# Side-chain requirements of a minibinder against PTS transporter subunit EIIB

A lone cysteine, followed closely by two threonines and an arginine, marked the binding site on the target, the PTS transporter subunit EIIB from Bacillales. A minibinder of 73 residues was varied against this site, each trial being made on the running best. All structures and binding effects described here, however plausible, were computed rather than measured.

Target sequence: KKGGTASSEQPKSTVNEYDDKAAYYLKGLGSKENIKDVTNCTTRLRLTVNDESKVQDSSYFTHNQMAHGLVKSGKSVQVVVGMSVSQVREAFEHLVYEEER

Starting binder sequence: NLLLRRAINLELPEFSARQKEFYYRRMVKFEDRFRRKKGREPTMADAILFLFDAIDDAAEAGEGFGNPAAANQ

Folding the sequences together gives this model.
Amino acid sequence: KKGGTASSEQPKSTVNEYDDKAAYYLKGLGSKENIKDVTNCTTRLRLTVNDESKVQDSSYFTHNQMAHGLVKSGKSVQVVVGMSVSQVREAFEHLVYEEER
Amino acid sequence: NLLLRRAINLELPEFSARQKEFYYRRMVKFEDRFRRKKGREPTMADAILFLFDAIDDAAEAGEGFGNPAAANQ
Repeated sequence: KKGGTASSEQPKSTVNEYDDKAAYYLKGLGSKENIKDVTNCTTRLRLTVNDESKVQDSSYFTHNQMAHGLVKSGKSVQVVVGMSVSQVREAFEHLVYEEER
Repeated sequence: NLLLRRAINLELPEFSARQKEFYYRRMVKFEDRFRRKKGREPTMADAILFLFDAIDDAAEAGEGFGNPAAANQ
């Protein structure tokens, strides 16, 4: 059951792009064990991490236009995703909170 | 300012002209601050950040149009 219930028509991006971004961000945030909390605002993924020393710098996240920026304050981290943040968050949460085969 | 308008059209193609103008006016503030602090002209990457700052700032103030994938109606 693959599945989208209805095909989502996304003229400027594909579903693979959301999964790719989510995996890339998770690696740069210290893998799923380092993620304490995930939410988002209108354009940003907002995270709390356990160990801030495992978070890569902003150049990692902006590499190859994966994100538009990174803002870090202690254990609070924001990844500037843009208008696709909800789709990216969904993919990100699957990586962090679920075991997928 | 063509750069800012191009960033808006790139990221918010579904928004109405009035909605785009709302964000354009907020972006000018971030661009002016940028020029004073950095002392250089912004690139498209900078302009996209001004737009996202304008969007988030408006949402925090209870203004603007949120993050609607189809809010151009």

The starting binder engaged the target mainly through helix 3. Its Ile48 and Leu49 lay against target His68, while its Phe52 sat among target Thr43, His68, Gly82 and Met83. Further along, binder Ile55 covered target Thr42 and Thr43, and binder Asp53 and Asp56 formed salt bridges with target Arg44. Asp56 also touched target Cys41 and hydrogen-bonded to Thr43. Outside the helix, binder Leu12 reached target Met83 from a loop.

## 1. Position 48

The substitution of isoleucine 48 to methionine, in binder helix 3, was best regarded as a downgrade to predicted binding. Methionine still lay against target His68, but binder Leu49 lost its contact there, while binder Phe15 gained one with target Met83. A flexible, unbranched chain may have supported the packing around the histidine less well than isoleucine did.

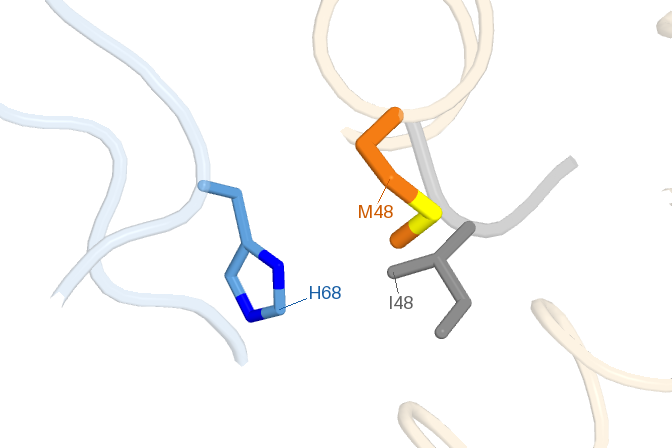
Isoleucine 48 to methionine beside target His68, with the old side chain gray, the new one orange and the target residue blue. These views use one predicted model apiece and draw its polar contacts as dashes; the description keeps to bonds found in a majority of the models.

## 2. Positions 14, 59 and 69

Once glutamate 14 to arginine, alanine 59 to aspartate and alanine 69 to glutamate were introduced, the binder was predicted to grip the target more tightly than the running best. In helix 3, Asp59 hydrogen-bonded to and rested against target Thr42, which alanine had only grazed. Loop residue 69, previously free, now met target Met83 and made a backbone hydrogen bond to target Gln87. Loop residue 14 had no lasting contact in either form.

Binder Phe15 also gained contact with Met83, and binder Asn67 bonded to its backbone. The added polar contacts plausibly helped, although no substitution could be credited alone. All three were carried forward.

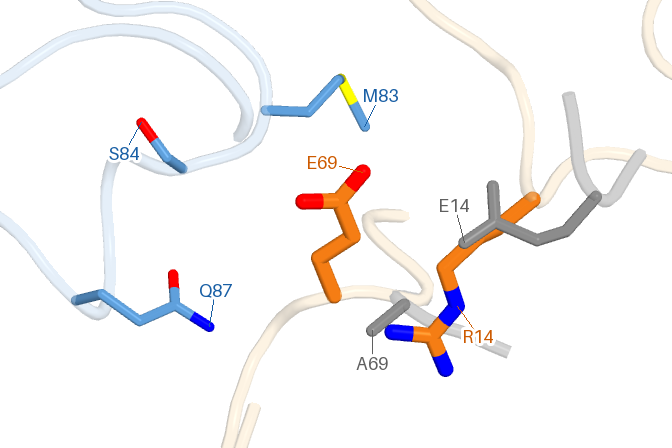
Alanine 69 to glutamate and glutamate 14 to arginine, with target Met83, Ser84 and Gln87.

## 3. Positions 55, 56 and 66

The combination of isoleucine 55 to serine, aspartate 56 to glutamate and glycine 66 to valine sent predicted affinity sharply down. Beforehand, in helix 3, Ile55 had covered target Thr42 and Thr43 and Asp56 had bonded to target Thr43 and Arg44, while loop residue Gly66 had skimmed target Thr42 and Met83. The variant could not be placed reliably on the target. Lost nonpolar surface, a displaced carboxylate or a crowded loop might each have contributed.

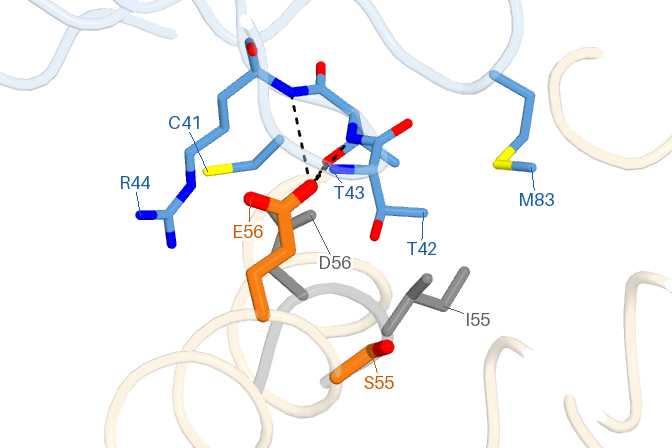
Aspartate 56 to glutamate and isoleucine 55 to serine, with target Cys41, Thr42, Thr43, Arg44 and Met83.

## 4. Position 67

Asparagine 67 to histidine, in a binder loop, amounted to a downgrade in modelled binding. Histidine preserved the hydrogen bonds to the backbone of target Thr42 and Met83 and added packing against Thr42. However, binder Phe52 lost Met83, and binder Glu69 lost both Met83 and target Gln87. The larger ring seemed to have been accommodated at its neighbours' expense.

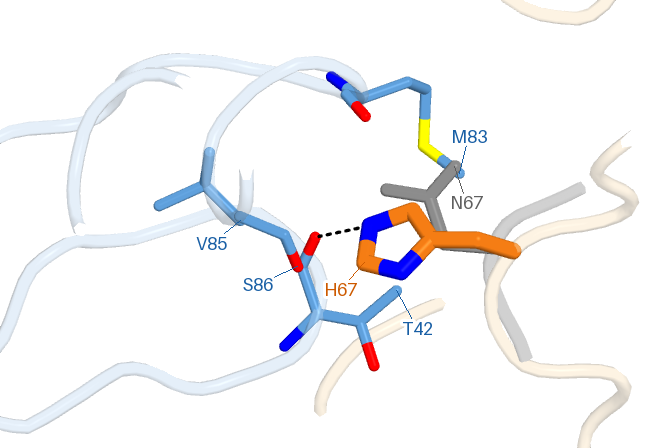
Asparagine 67 to histidine near target Thr42 and Met83, with the old binder laid onto the new pose.

## 5. Position 60

With the substitution of glutamate 60 to glycine, the binder was expected to hold the target about as tightly as the running best. Neither residue at this helix 3 position made a persistent contact, which suggested that the side chain mattered little to the interface. Binder Asp56 gained a contact with target Cys41, but the substitution was not retained.

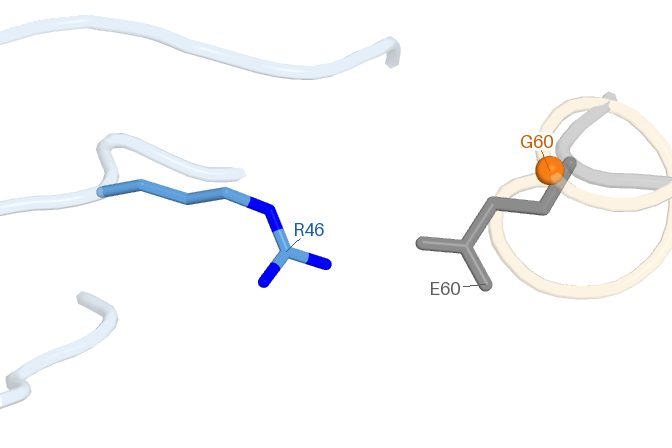
Glutamate 60 to glycine, with target Arg46.

## 6. Position 55

For isoleucine 55 to asparagine, predicted affinity fell steeply. Isoleucine had extended from helix 3 over target Thr42 and Thr43, whereas the variant yielded no dependable bound arrangement. Threonine carries a methyl group as well as a hydroxyl, and this patch probably needed a nonpolar partner that an amide could not replace.

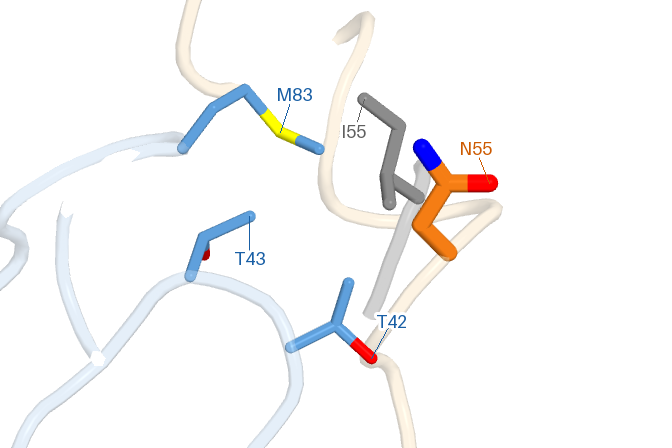
Isoleucine 55 to asparagine near target Thr42, Thr43 and Met83, with the variant laid onto the earlier design's pose.

## 7. Position 15

Phenylalanine 15 to tryptophan, in a binder loop, could be read as a major downgrade to predicted binding. Both rings rested against target Met83, but with tryptophan present, binder Glu69 no longer did. The bulkier indole may have crowded the methionine's surroundings, although so modest a change in contacts did not explain the size of the loss.

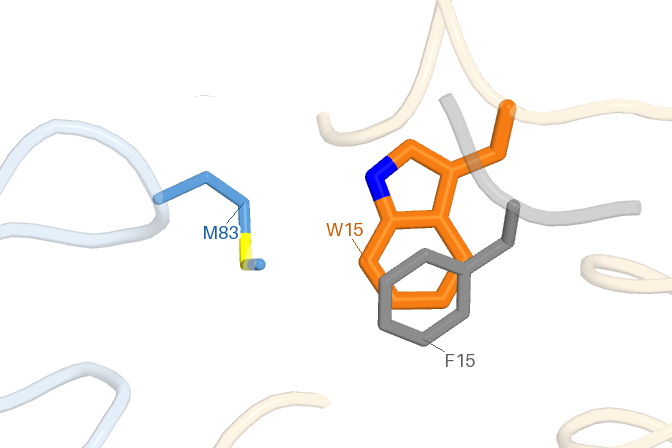
Phenylalanine 15 to tryptophan beside target Met83.

## 8. Position 52

Once phenylalanine 52 was changed to alanine, the binder was predicted to grip far more loosely than the running best. The ring had projected from helix 3 among target Thr43, His68, Val80, Gly82 and Met83, and without it no trustworthy complex emerged. A methyl group presumably left the centre of the interface unfilled.

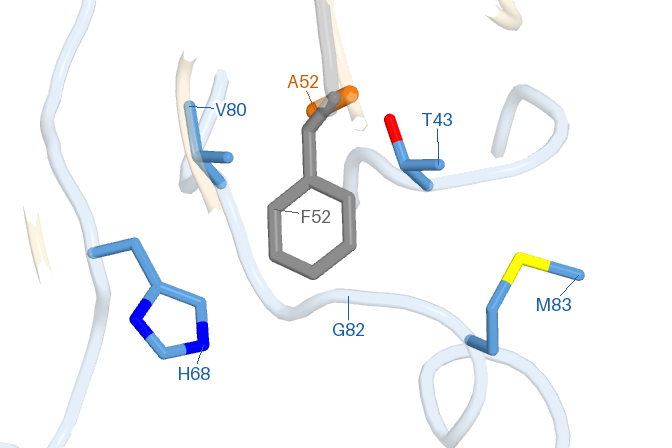
Phenylalanine 52 to alanine among target Thr43, His68, Val80, Gly82 and Met83.

## 9. Position 53

Aspartate 53 to glutamate, in helix 3, left predicted affinity essentially flat. The salt bridge to target Arg44 gave way to a glancing contact. A nearby negative charge may therefore have sufficed without close pairing. The running best kept its aspartate.

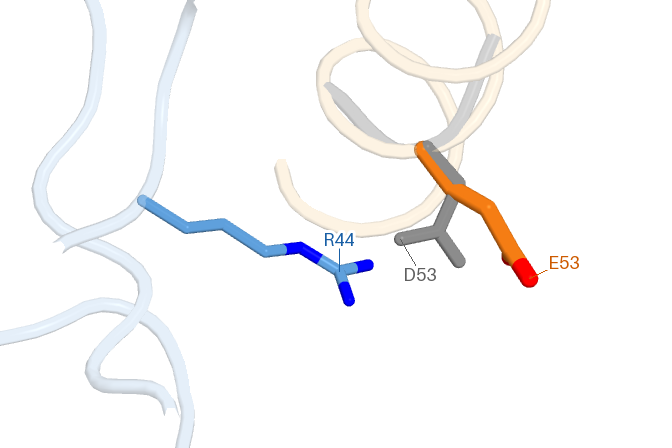
Aspartate 53 to glutamate near target Arg44, with the old binder laid onto the new pose.

## 10. Position 12

Leucine 12 to alanine was best thought of as neutral for computed binding. Shortening this loop residue removed its contact with target Met83. That contact appeared dispensable, perhaps because binder Phe15, Phe52, Asn67 and Glu69 still surrounded the methionine. Leucine nevertheless remained in the running best.

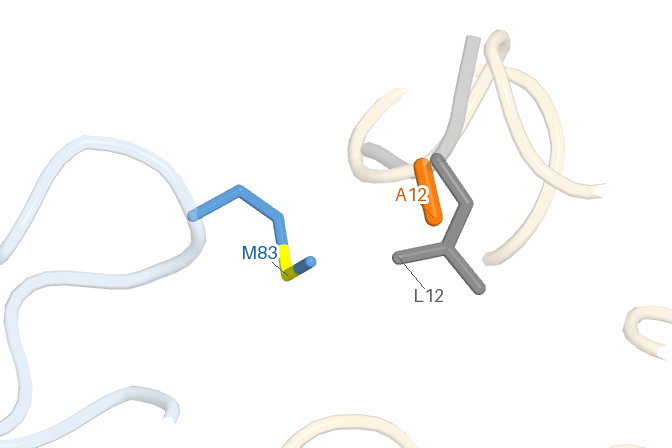
Leucine 12 to alanine beside target Met83.

## 11. Position 67

After the substitution of asparagine 67 to aspartate, the modelled grip was looser than that of the running best. Asparagine had hydrogen-bonded to the backbone of target Thr42 and Met83, but aspartate merely brushed Thr42. Binder Asp59 lost its packing on Thr42 and binder Glu69 let go of target Met83 and Gln87, although binder Asp56 gained target Cys41. An amide can donate hydrogen bonds to backbone carbonyls whereas a carboxylate cannot, which probably explained why a residue of similar shape anchored the loop less well.

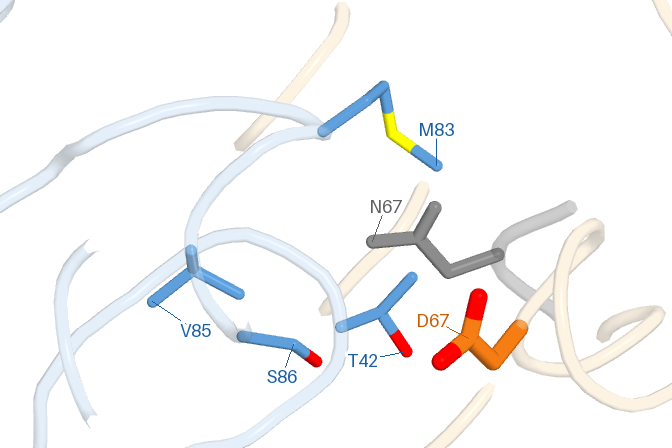
Asparagine 67 to aspartate, with target Thr42, Met83, Val85 and Ser86.

## 12. Position 49

Leucine 49 to arginine, in helix 3, moved predicted affinity up. Leucine had lain against target His68 and Val80. Arginine kept the Val80 contact and hydrogen-bonded to the His68 backbone, as suited a long aliphatic stem with a polar tip. The new bond apparently outweighed any repulsion from nearby target Arg44, and the substitution was carried forward.

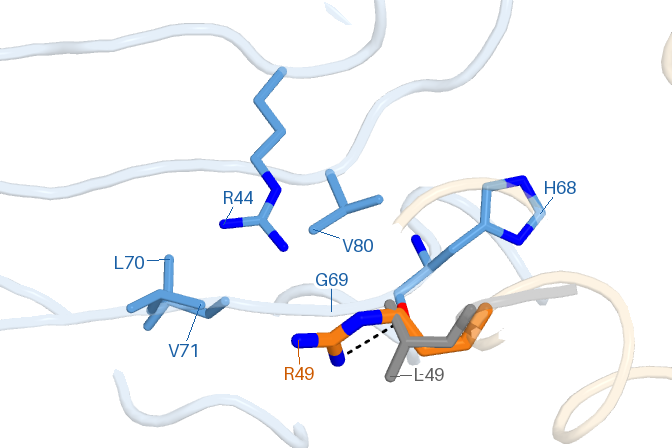
Leucine 49 to arginine, with target Arg44, His68 and Val80.

## 13. Position 55

Isoleucine 55 to leucine represented an upgrade to predicted binding. Leucine retained the contact with target Thr43 but gave up Thr42, while its helix 3 neighbour Asp56 gained a hydrogen bond to the Thr42 backbone. Moving the branch point outward may have let the helix settle against the target loop while preserving a nonpolar surface. Leucine was carried forward.

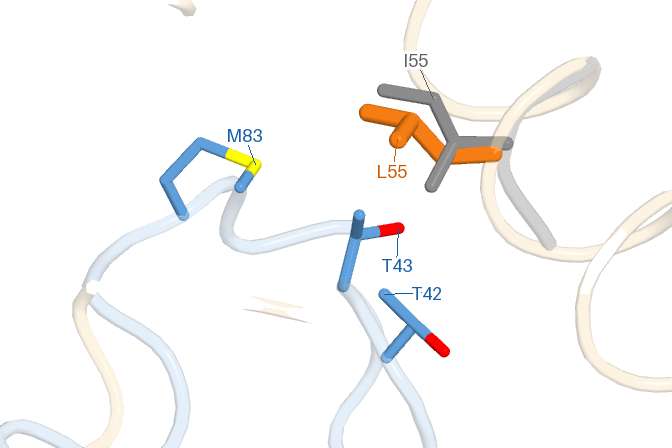
Isoleucine 55 to leucine, with target Thr42, Thr43 and Met83.

## 14. Position 52

Once phenylalanine 52 was changed to glutamate, the binder was expected to hold far more loosely than the running best. The ring had spanned target Thr43, His68, Val80, Gly82 and Met83, but the variant found no credible placement. Glutamate lacked the ring's broad surface, and burying its charge in this largely uncharged patch was probably costly as well.

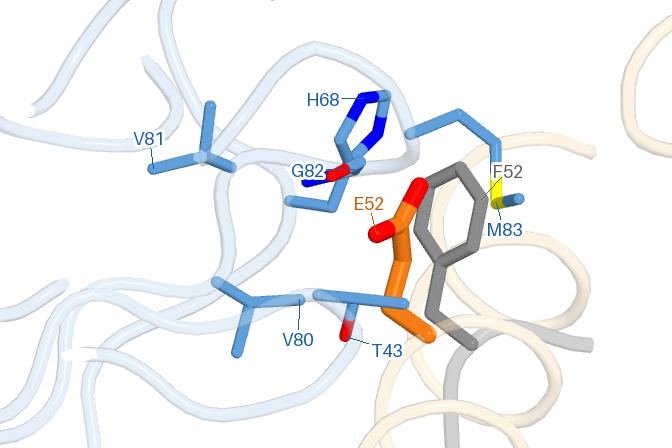
Phenylalanine 52 to glutamate near target Thr43, His68, Val80 and Met83, with the variant laid onto the earlier design's pose.

## 15. Position 53

With aspartate 53 to alanine, computed affinity dropped markedly. The salt bridge from helix 3 to target Arg44 disappeared. Binder Arg49 also left the vicinity of Arg44 and lost its hold on target His68 and Val80, and new contacts from binder Leu55 to target Thr42 and Met83 did not compensate.

Because glutamate had been tolerated, charge seemed more important here than an exact salt bridge, possibly because it eased repulsion between the two arginines. The comparison was imperfect, however, since glutamate had been tried before Arg49 was present.

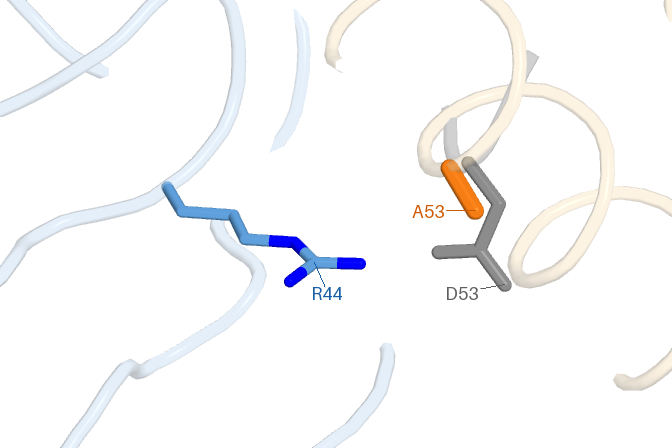
Aspartate 53 to alanine beside target Arg44.

## 16. Position 48

Isoleucine 48 to asparagine counted as a severe downgrade to modelled binding. Packing from this helix 3 position against target His68 dwindled to a marginal touch. Binder Phe15 and Glu69 lost target Met83, although binder Leu55 gained it, and binder Asn67 lost its bond to target Thr42. Nonpolar support at the histidine thus appeared to influence how the binder's loops were seated.

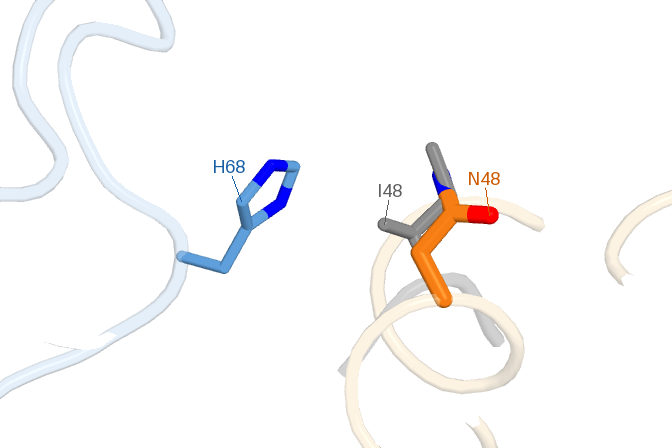
Isoleucine 48 to asparagine beside target His68.

## 17. Position 48

Once isoleucine 48 was changed to threonine, the predicted grip was weaker than that of the running best. Threonine scarcely reached target His68, and the same loop contacts were lost as with asparagine. The penalty was smaller, perhaps because threonine preserved isoleucine's branching and some of its nonpolar character, or because binder Arg49 now leaned on His68.

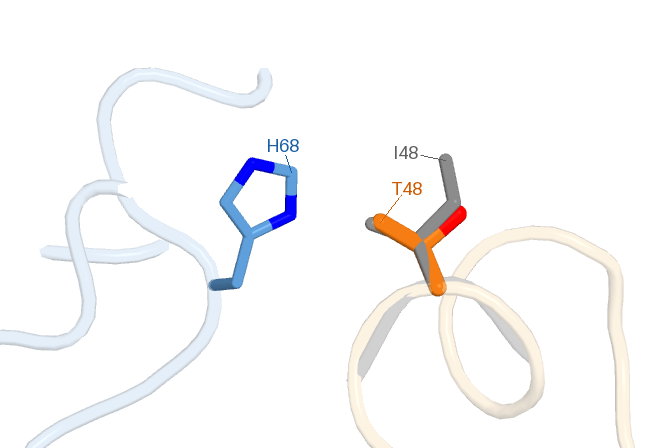
Isoleucine 48 to threonine beside target His68.

## 18. Positions 67, 69 and 71

Together, asparagine 67 to histidine, glutamate 69 to phenylalanine and alanine 71 to tyrosine, all in a binder loop, drove predicted affinity far down. The binder shifted on the target, and residue 67 lost its bonds to target Thr42 and Met83. Residue 69 exchanged target Met83 and Gln87 for target Glu9, while residue 71 still had no stable partner. Binder Phe15 and Asp59 also lost packing. Histidine alone had been unfavorable in an earlier design, but this larger loss could not be assigned to any one substitution.

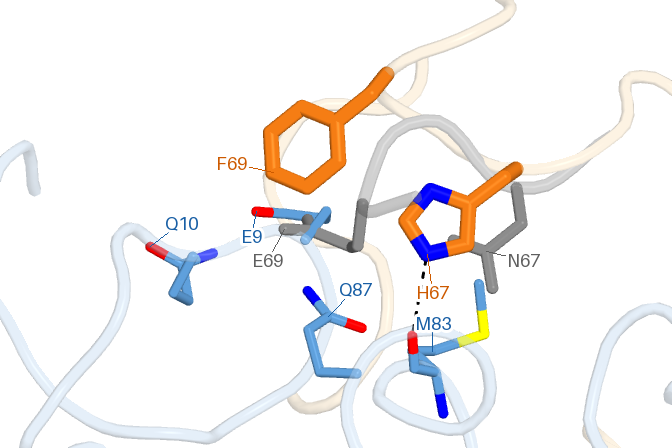
Asparagine 67 to histidine and glutamate 69 to phenylalanine near target Glu9, Gln10, Met83 and Gln87, with the old binder laid onto the new pose.

## 19. Positions 11, 12 and 70

Glutamate 11 to phenylalanine, leucine 12 to methionine and alanine 70 to leucine jointly constituted a large downgrade to predicted binding. Residue 11, in helix 1, still only grazed target Met83, and loop residue 12 lost contact with it. Loop residue 70 settled more fully against target Ser86. Elsewhere, hydrogen bonds were lost from binder Arg49 to target His68 and from binder Glu69 to target Gln87. These may have mattered more than the previously dispensable contact at position 12, but the substitution responsible was not isolated.

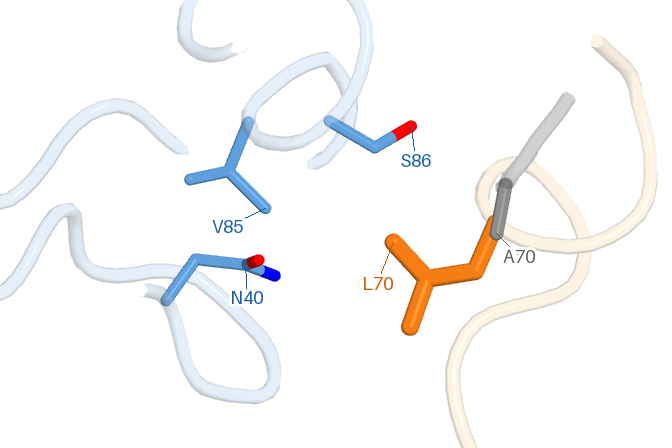
Alanine 70 to leucine, with target Asn40, Val85 and Ser86.

## The resulting design and the target's preferences

The best design overall had this sequence: NLLLRRAINLELPRFSARQKEFYYRRMVKFEDRFRRKKGREPTMADAIRFLFDALDDADEAGEGFGNPEAANQ

It combined Arg14, Asp59 and Glu69 from trial 2 with Arg49 from trial 12 and Leu55 from trial 13. Its interface was modelled with confidence, and it was predicted to bind far better than the starting design.

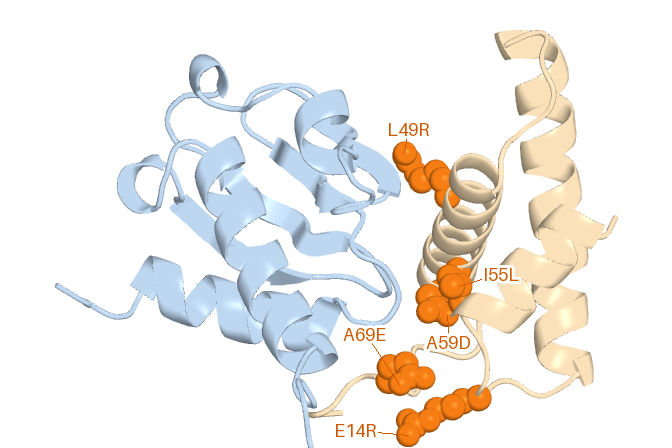
The final complex, with the target pale blue, the binder pale orange and the side chains that differ from the start as orange spheres.

The predictions favored an interface carried by binder helix 3, with a nonpolar core of Ile48 against target His68, Phe52 between target Thr43, His68 and Met83, and Leu55 against target Thr43. Around this core, they favored an acidic residue at binder position 53 near target Arg44, and Arg49 reaching the target's His68 backbone. Binder Asp56 and Asp59 supplied hydrogen bonds to the target's threonine loop, although neither was varied alone. In the binder's loops, phenylalanine was preferred at position 15 beside target Met83, and asparagine at position 67 as a compact partner for the target backbone, with Glu69 contacting target Met83 and Gln87.

Positions 12 and 60 tolerated smaller residues. Elsewhere, the predictions argued against small or charged residues at 52, polar residues at 48 or 55, methionine at 48, loss of the negative charge at 53, a larger ring at 15, and either a ring or a carboxylate at 67.